Engineer: Which surface does this minibinder cover on its target, the SseB protein N-terminal domain-containing protein from Microterricola? These are the sequences, starting with the target: MSAARPATALERAIARAQQGSISPVTLLWTLSASEIVLLGMEKPPAGALPSSPFLLEDGAKTLLALFTHEDRAQPFLEANPATAPVSGMTVLTRLPDGLGIIVNPGSRLGCEIPAASISEFVEELLSTVIEGSDHAARADAHAVGLRPRIASPCTAQLV

And the starting binder: RIIRLRRKGKGKGDDRETKLAEAVAKILKRLAEFFDLEDVKEFAKGFTNYIGNEDFEITVTDD

Predicted starting complex, target first:
């Protein structure tokens, strides 16, 4: 089972969340504090989100794929050749409503974060870290009073 | 864990910037309850990269 050795702080946080050692909210704070990799069709300006990012669709839900580092993205590069290192904070604050996140799809060190949980966390994030800068104008569509639903688990990754 | 926010250069404190720095330090202090020093330093780097504010530098040390 040690084949899923964590390589980054975020991967260690994911492993801890899968074991129940940290809460989903704590995991989201670690994501916001991490630099991650996005994939897309065109390389964006430095620090910016790709305009055509790699998305996974699963029935009615659409998930933005995030990768903790480039090695985790390797299987998807042929179809999504542009890589973009981006702050997790940037992703969370600019994620369109209704999108969930999947971290490290296909890896045992992955997790899925439902759209509702992200919306609730972003409200707290904006009020805590970037409130009062010019970010409020850029987050005008996302700052909605949503109910806490952070109990959505990484438990599907434990199997 | 000692988390220290340090002003770089000759900028003067903006109340908003000071509150942002305090919020980041508080979040990192909470994360330090769960993670080793090496991980907390990585999280601090992630916040520093996001903020893009060269007026501040975040450092993390053992107690």
């Amino acid at each position: 089972m040690s084949a899923a050795r964590p390589a980054t702080a975020l991967e260690r946080a994911i492993a801890r969340a899968q074991q129940g050692s940290i809460s989903p909210v704590t995991l989201l704070w670690t994501l916001s504090a991490s630099e991650i990799v996005l994939l897309g069709m065109e390389k964006p300006p430095a620090g910016a989100l790709p305009s055509s990012p790699f998305l996974l669709e699963d029935g009615a839900k659409t998930l933005l794929a995030l990768f903790t580092h480039e090695d985790r993205a390797q299987p998807f590069l042929e179809a999504n050749p542009a890589t973009a290192p981006v702050s997790g904070m940037t992703v969370l604050t600019r994620l369109p409503d209704g999108l969930g996140i999947i971290v490290n799809p296909g890896s045992r060190l992955g997790c899925e974060i439902p759209a509702a949980s992200i919306s609730e966390f972003v409200e707290e994030l904006l009020s805590t870290v970037i409130e009062g800068s010019d970010h409020a104008a850029r987050a005008d569509a996302h700052a909605v009073g949503l109910r806490p639903r952070i109990a959505s688990p990484c438990t599907a990754q434990l199997v | 864990r000692i988390i220290r926010l340090r002003r770089k250069g000759k900028g003067k404190g903006d109340d908003r910037e000071t509150k942002l720095a305090e919020a980041v330090a508080k979040i990192l202090k909470r994360l330090a309850e769960f993670f080793d020093l090496e991980d907390v330093k990585e999280f601090a780097k992630g916040f520093t990269n996001y903020i893009g504010n060269e007026d501040f530098e975040i450092t993390v040390t053992d107690d």

Analyst: It covers a mostly helical patch. The binder's first helix and the following loop lie against target I22, W29, T128 and V129, among others, while its second helix runs from target A9 and R12 across T30 and A33 to M89. Every structure and binding verdict here comes from computation, not experiment.

Engineer: The first variant makes E42F and F43K in the second helix. Binder E42 has a salt bridge to target R12 and a hydrogen bond to the backbone of A9, while binder F43 rests on target A9, T30 and A33. What happens?

Analyst: The pair is predicted to be very harmful, and the binder has no reliable placement. Phenylalanine cannot make glutamate's polar bonds, and lysine brings charge to a largely nonpolar patch. Either could be responsible.

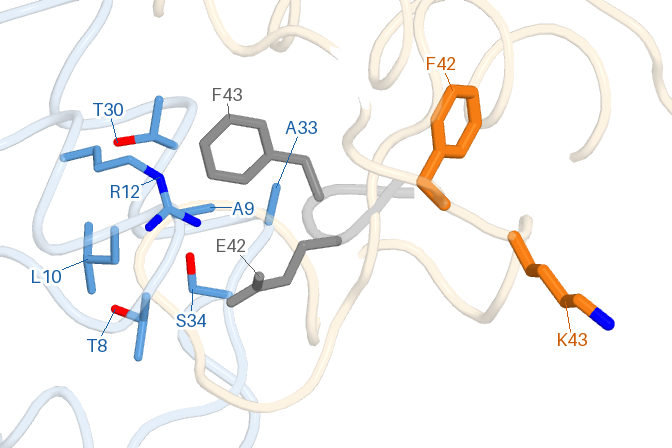
Binder F43K and E42F overlaid on the earlier pose near target A9, R12, T30 and A33, with old side chains gray, new ones orange and target residues blue. In every panel, a dashed line is a polar contact in that particular model; some don't hold up in repeat predictions, and the text doesn't count them.

Engineer: Back at the baseline, what about F43Y with F47E? Binder F43 covers that same patch, and F47 lies against target A33 and M89.

Analyst: This is predicted to be harmful, with the docking left uncertain. Both substitutions add polarity to nonpolar contacts, and burying a hydroxyl or carboxylate without a partner may be costly.

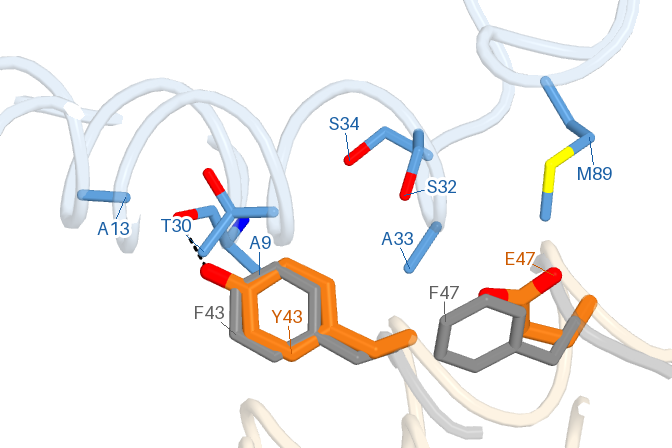
Binder F43Y and F47E near target A9, T30, A33 and M89.

Engineer: Next come F35L, E42M and F47Y. Binder F35, in the loop, touches target A13, I22 and T30; E42 pairs with target R12; F47 meets target A33 and M89.

Analyst: Together they are predicted to be strongly harmful. No trustworthy arrangement emerges, so blame is hard to assign, though methionine cannot keep the salt bridge and leucine offers less surface than phenylalanine.

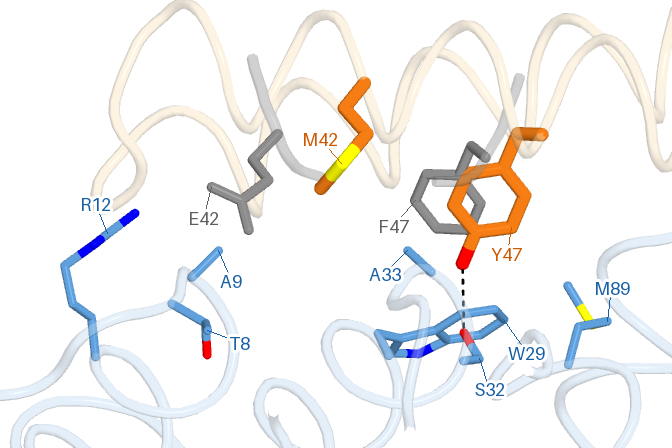
Binder F47Y and E42M near target R12, S32, A33 and M89.

Engineer: Suppose E42F comes with Y50K. Besides E42's bonds to target A9 and R12, that involves binder Y50, which lies on target S87, M89 and T90.

Analyst: The prediction is a harmful change, again without a settled binding position. Losing the glutamate's bonds, the tyrosine's broad face or both could explain it.

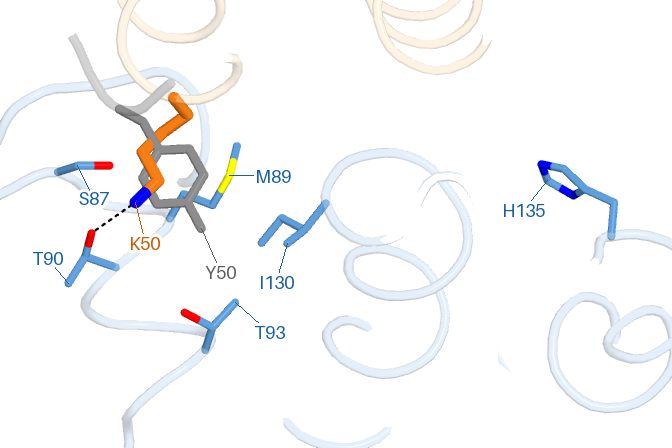
Binder Y50K near target S87, M89 and T90.

Engineer: What does K19R do alone? Binder K19, in the first helix, has no persistent target contact.

Analyst: It is predicted to be harmless, with no real gain, so the baseline stays. Arginine keeps the charge and reaches target G132, a peripheral contact that seems to count for little.

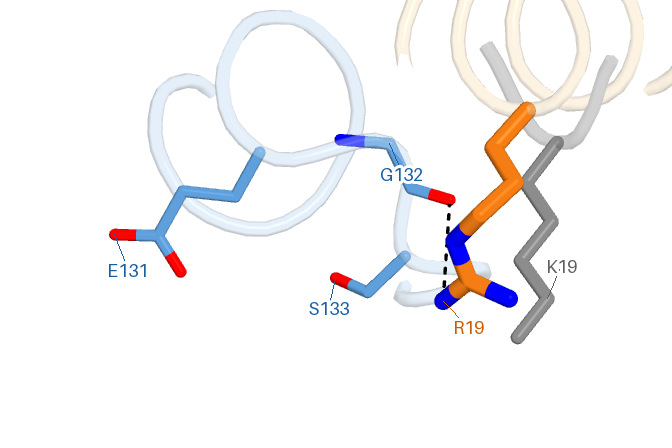
Binder K19R near target E131, G132 and S133.

Engineer: Now take L31E, G46K and F47K. Binder L31 grazes target T26, W29 and T30, G46 just brushes target A33 and S87, and F47 contacts target A33 and M89.

Analyst: That combination is predicted to be severely harmful, and its placement is unreliable. It brings charges to uncharged surface and replaces a glycine with a long side chain, so both charge burial and crowding are plausible.

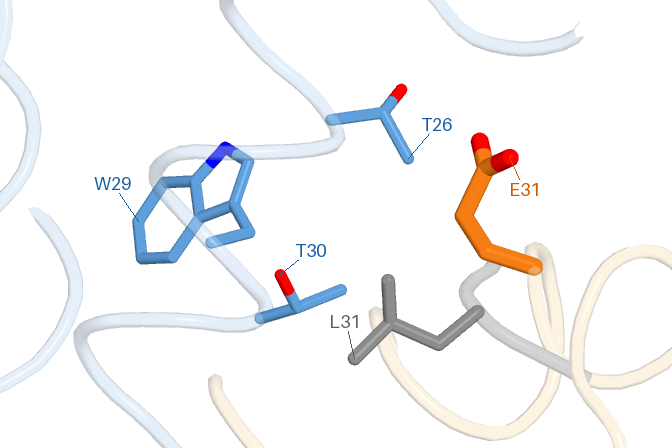
Binder L31E overlaid on the earlier pose near target T26, W29 and T30.

Engineer: How about R16Q, D39E and E42Q? The binder's own R16 has no steady partner on the target, while its D39 and E42 both touch target A9 and form salt bridges with target R12.

Analyst: Harmful, the predictions say, with no dependable pose to inspect. Glutamine removes the charge at binder 42 and glutamate lengthens the acid at 39, which may jointly loosen the hold on target R12. A role for R16Q cannot be excluded.

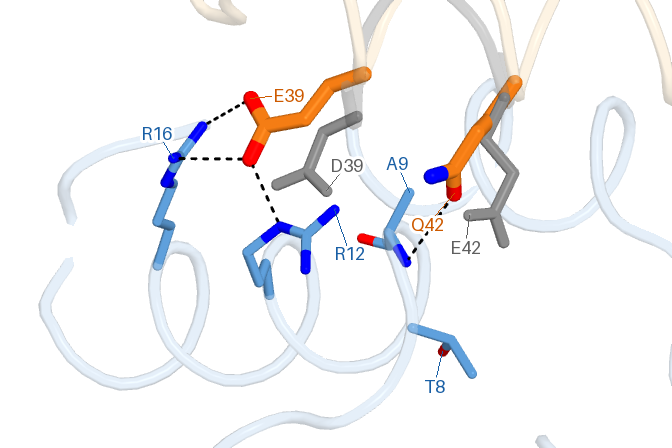
Binder E42Q and D39E near target A9, R12 and R16.

Engineer: Another variant combines F34I, D39E and F47S. Binder F34 touches target I22 and has a backbone hydrogen bond to target R16. D39 pairs with target R12, and F47 sits on target A33 and M89.

Analyst: These are predicted to be harmless overall, and the baseline is unchanged. Binder I34 only skims the target, and E39 stays against target A9 and R12 without the salt bridge. Binder S47 makes a backbone-to-backbone hydrogen bond with target A33. Binder L31 settles onto target W29 and T30, while L20 loses target V129 and I27 loses target T128. Gains may offset losses, and a ring at binder 47 is apparently dispensable in this setting.

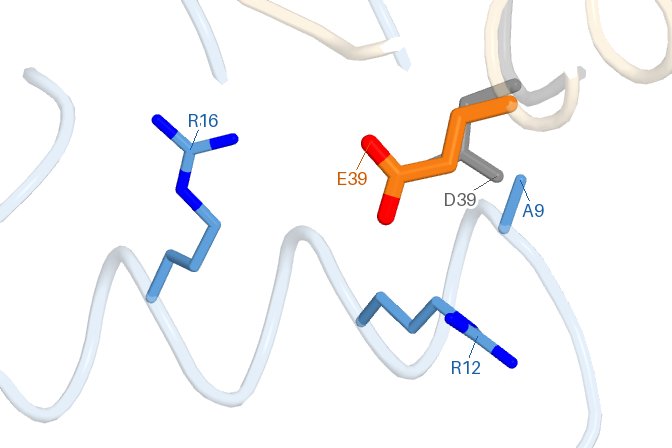
Binder D39E near target A9, R12 and R16.

Engineer: And D15E by itself? Binder D15, in the first helix, makes no lasting contact with the target.

Analyst: It is predicted to be neutral and is not adopted. Glutamate also stays clear of the target, so an extra methylene with the same charge probably changes little.

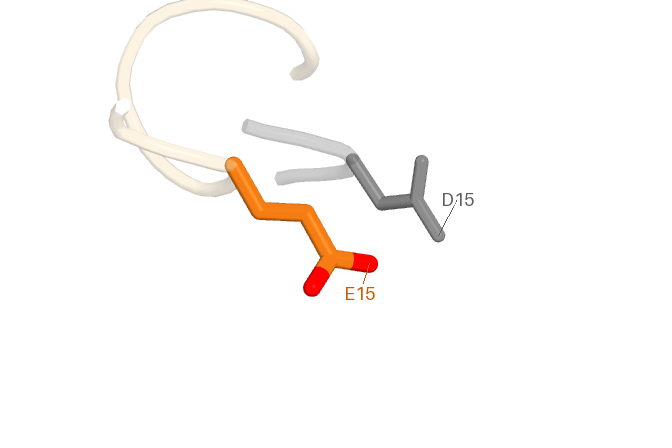
Binder D15E, with no target residue close enough to be drawn.

Engineer: Consider L20F, F43H and Y50W. Binder L20 touches target V129, F43 covers target A9, T30 and A33, and Y50 lies on target S87, M89 and T90.

Analyst: The set is predicted to be highly harmful, and the complex is too uncertain to read contacts from. The larger rings might crowd their sites, or histidine might be too polar for its patch.

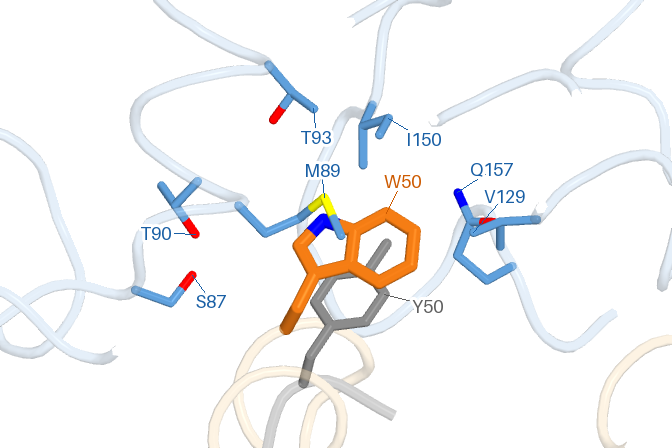
Binder Y50W near target S87, M89 and T90.

Engineer: What of L20M, F43L and F47L? The old binder residues meet target V129, the target's A9, T30 and A33 patch, and target A33 and M89, respectively.

Analyst: This variant is predicted to be harmless, though it does not displace the baseline. Binder M20 and L43 keep their predecessors' partners, while L47 keeps only target A33. Binder R30 and L31 gain target W29, and L31 also gains target T30, but I27 loses target T128 and F35 loses target I22. Staying hydrophobic probably lets the interface adjust at little cost.

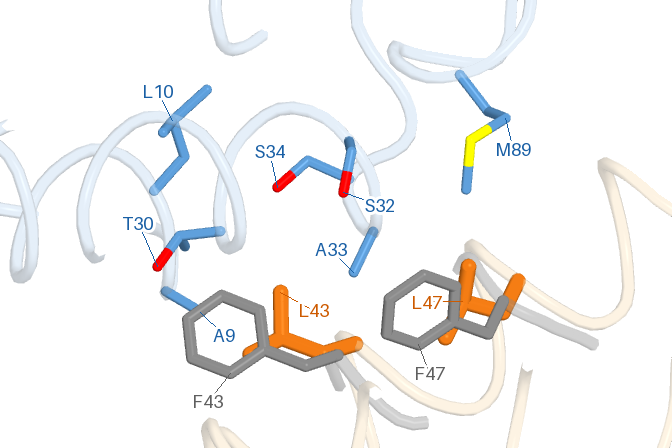
Binder F43L and F47L near target A9, T30, A33 and M89.

Engineer: Then there is R30M with F34E, in the first helix. Binder R30 has no stable target contact, and F34 touches target I22 while its backbone bonds to target R16.

Analyst: The pair is predicted to be helpful and becomes the baseline. Binder M30 lies against target W29, and E34 keeps the backbone bond while giving up target I22. Methionine's flexible, nonpolar chain suits a tryptophan ring, and an acid may be comfortable near target R16, although no salt bridge appears. Neither substitution can be credited alone.

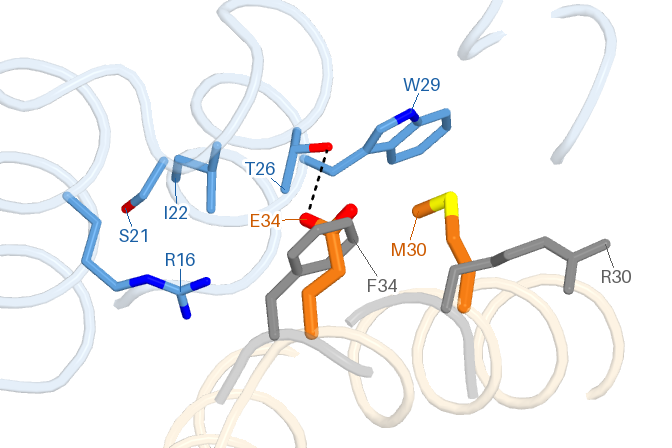
Binder F34E and R30M near target R16, I22, T26 and W29.

Engineer: On that baseline, what does F43M do? Binder F43 still rests on target A9, T30 and A33.

Analyst: Here it is predicted to be harmful, so it is set aside. Methionine holds target T30 and A33 but not A9, and binder F35 loses target I22. Those losses may outweigh the gains elsewhere: binder L31 on target W29, Y50 on target T90, and a hydrogen bond from N49 to target E35.

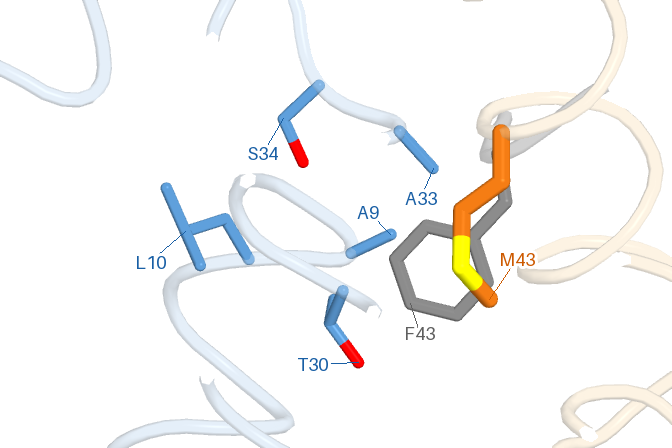
Binder F43M near target A9, T30 and A33.

Engineer: What about F47Y alone? In the current baseline, binder F47 contacts target S32, A33 and M89.

Analyst: It is predicted to be helpful and is carried forward. Tyrosine keeps those contacts and adds hydrogen bonds to target S32 and the backbone of target W29. Its hydroxyl seems to find polar partners without sacrificing the ring's fit. The earlier poor result with F47Y therefore probably reflects the accompanying substitutions or the different background.

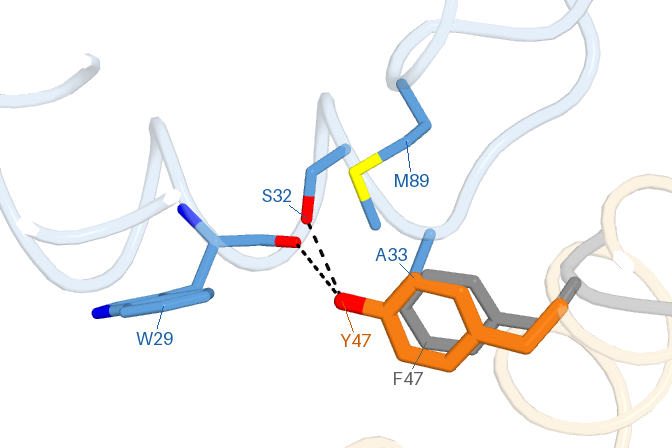
Binder F47Y near target W29, S32, A33 and M89.

Engineer: With Y47 in place, take D15E, K19R and F43M together. Binder D15 and K19 have no regular target partners, and F43 covers target A9, T30 and A33.

Analyst: The trio is predicted to be helpful, making it the new baseline. Binder E15 and R19 form no steady target contacts, and M43 touches target T30 and A33. Binder L31 gains target W29 and E42 gains target T8, while F35 loses target T30. The contacts do not really explain the gain. On earlier baselines these substitutions were individually neutral or harmful, so their effects appear to depend on context.

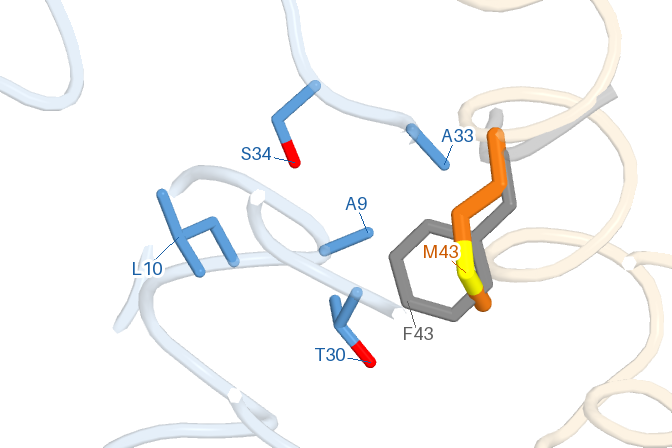
Binder F43M near target A9, T30 and A33.

Engineer: How do G46A and Y47L fare? Binder G46 lightly touches target A33 and E35, while Y47 hydrogen-bonds to target S32 and lies against A33 and M89.

Analyst: They are predicted to be harmful, and the baseline stands. Binder A46 meets target S34 and F35 regains target T30, but L47 retains only target A33. Leucine was tolerated earlier among substitutions replacing phenylalanine; here it costs tyrosine's hydrogen bond as well. That is a likely reason, though the alanine may contribute.

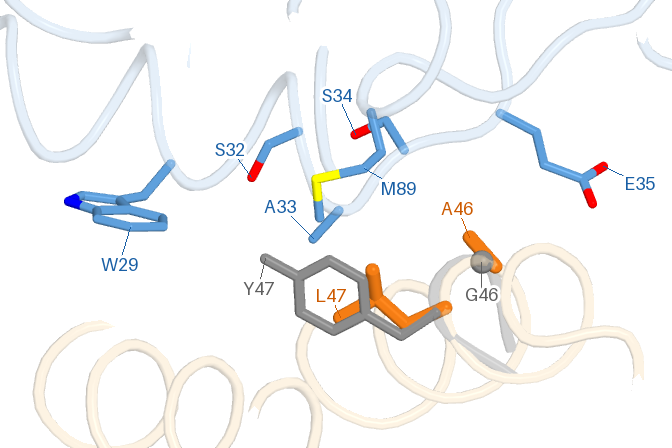
Binder Y47L and G46A near target S32, A33, S34 and M89.

Engineer: And K45R? Binder K45 makes only glancing contact with target E35.

Analyst: That substitution is predicted to be harmless but brings no benefit, so it is not kept. Arginine finds no steady target partner, suggesting this position contributes little.

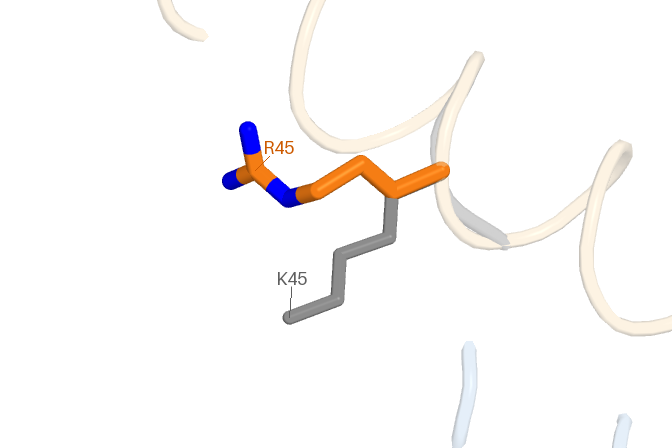
Binder K45R, with no target residue near enough to be shown.

Engineer: Which design comes out best overall?

Analyst: The one carrying D15E, K19R, R30M, F34E, F43M and F47Y. It is predicted to be far better than the start, with a confidently modelled interface. Its sequence is: RIIRLRRKGKGKGDERETRLAEAVAKILKMLAEEFDLEDVKEMAKGYTNYIGNEDFEITVTDD

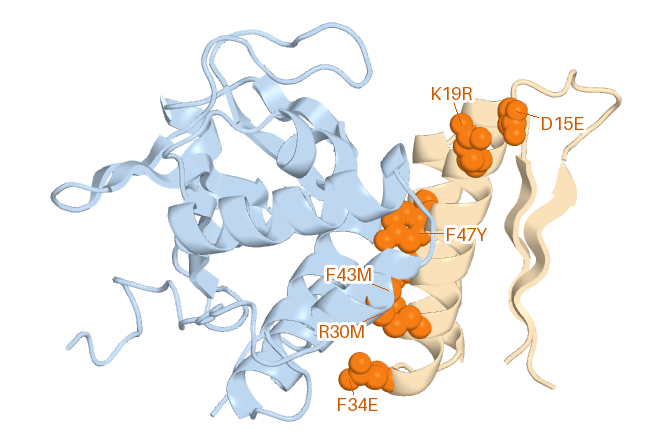
The whole final complex, with the target pale blue, the binder pale orange and side chains that differ from the start as orange spheres.

Engineer: So what does this target want from a binder?

Analyst: The predictions favor nonpolar coverage with well-placed polar bonds. In the final model, binder I27, M30 and L31 gather on target W29, L20 and A23 meet target V129, and F35 covers target A13, I22 and T26. Binder E34 hydrogen-bonds to target T26 and, through its backbone, R16.

On the second helix, they favor acids at binder 39 and 42 facing target R12. Every variant replacing E42 fares worse, though none changes it alone. Binder 43 suits a hydrophobic side chain over target T30 and A33, the best choice depending on context. Tyrosine at binder 47 has the clearest individual support, bonding to target S32 while covering A33 and M89. Binder Y50 adds a ring against target S87 and M89, and N49 bonds to target E35.

The predictions disfavor combinations that put charge at binder 31, 43 or 47, or replace F35, G46 or Y50, although individual blame remains uncertain. Conservative swaps at binder 15, 19 and 45 are expected to do little on their own.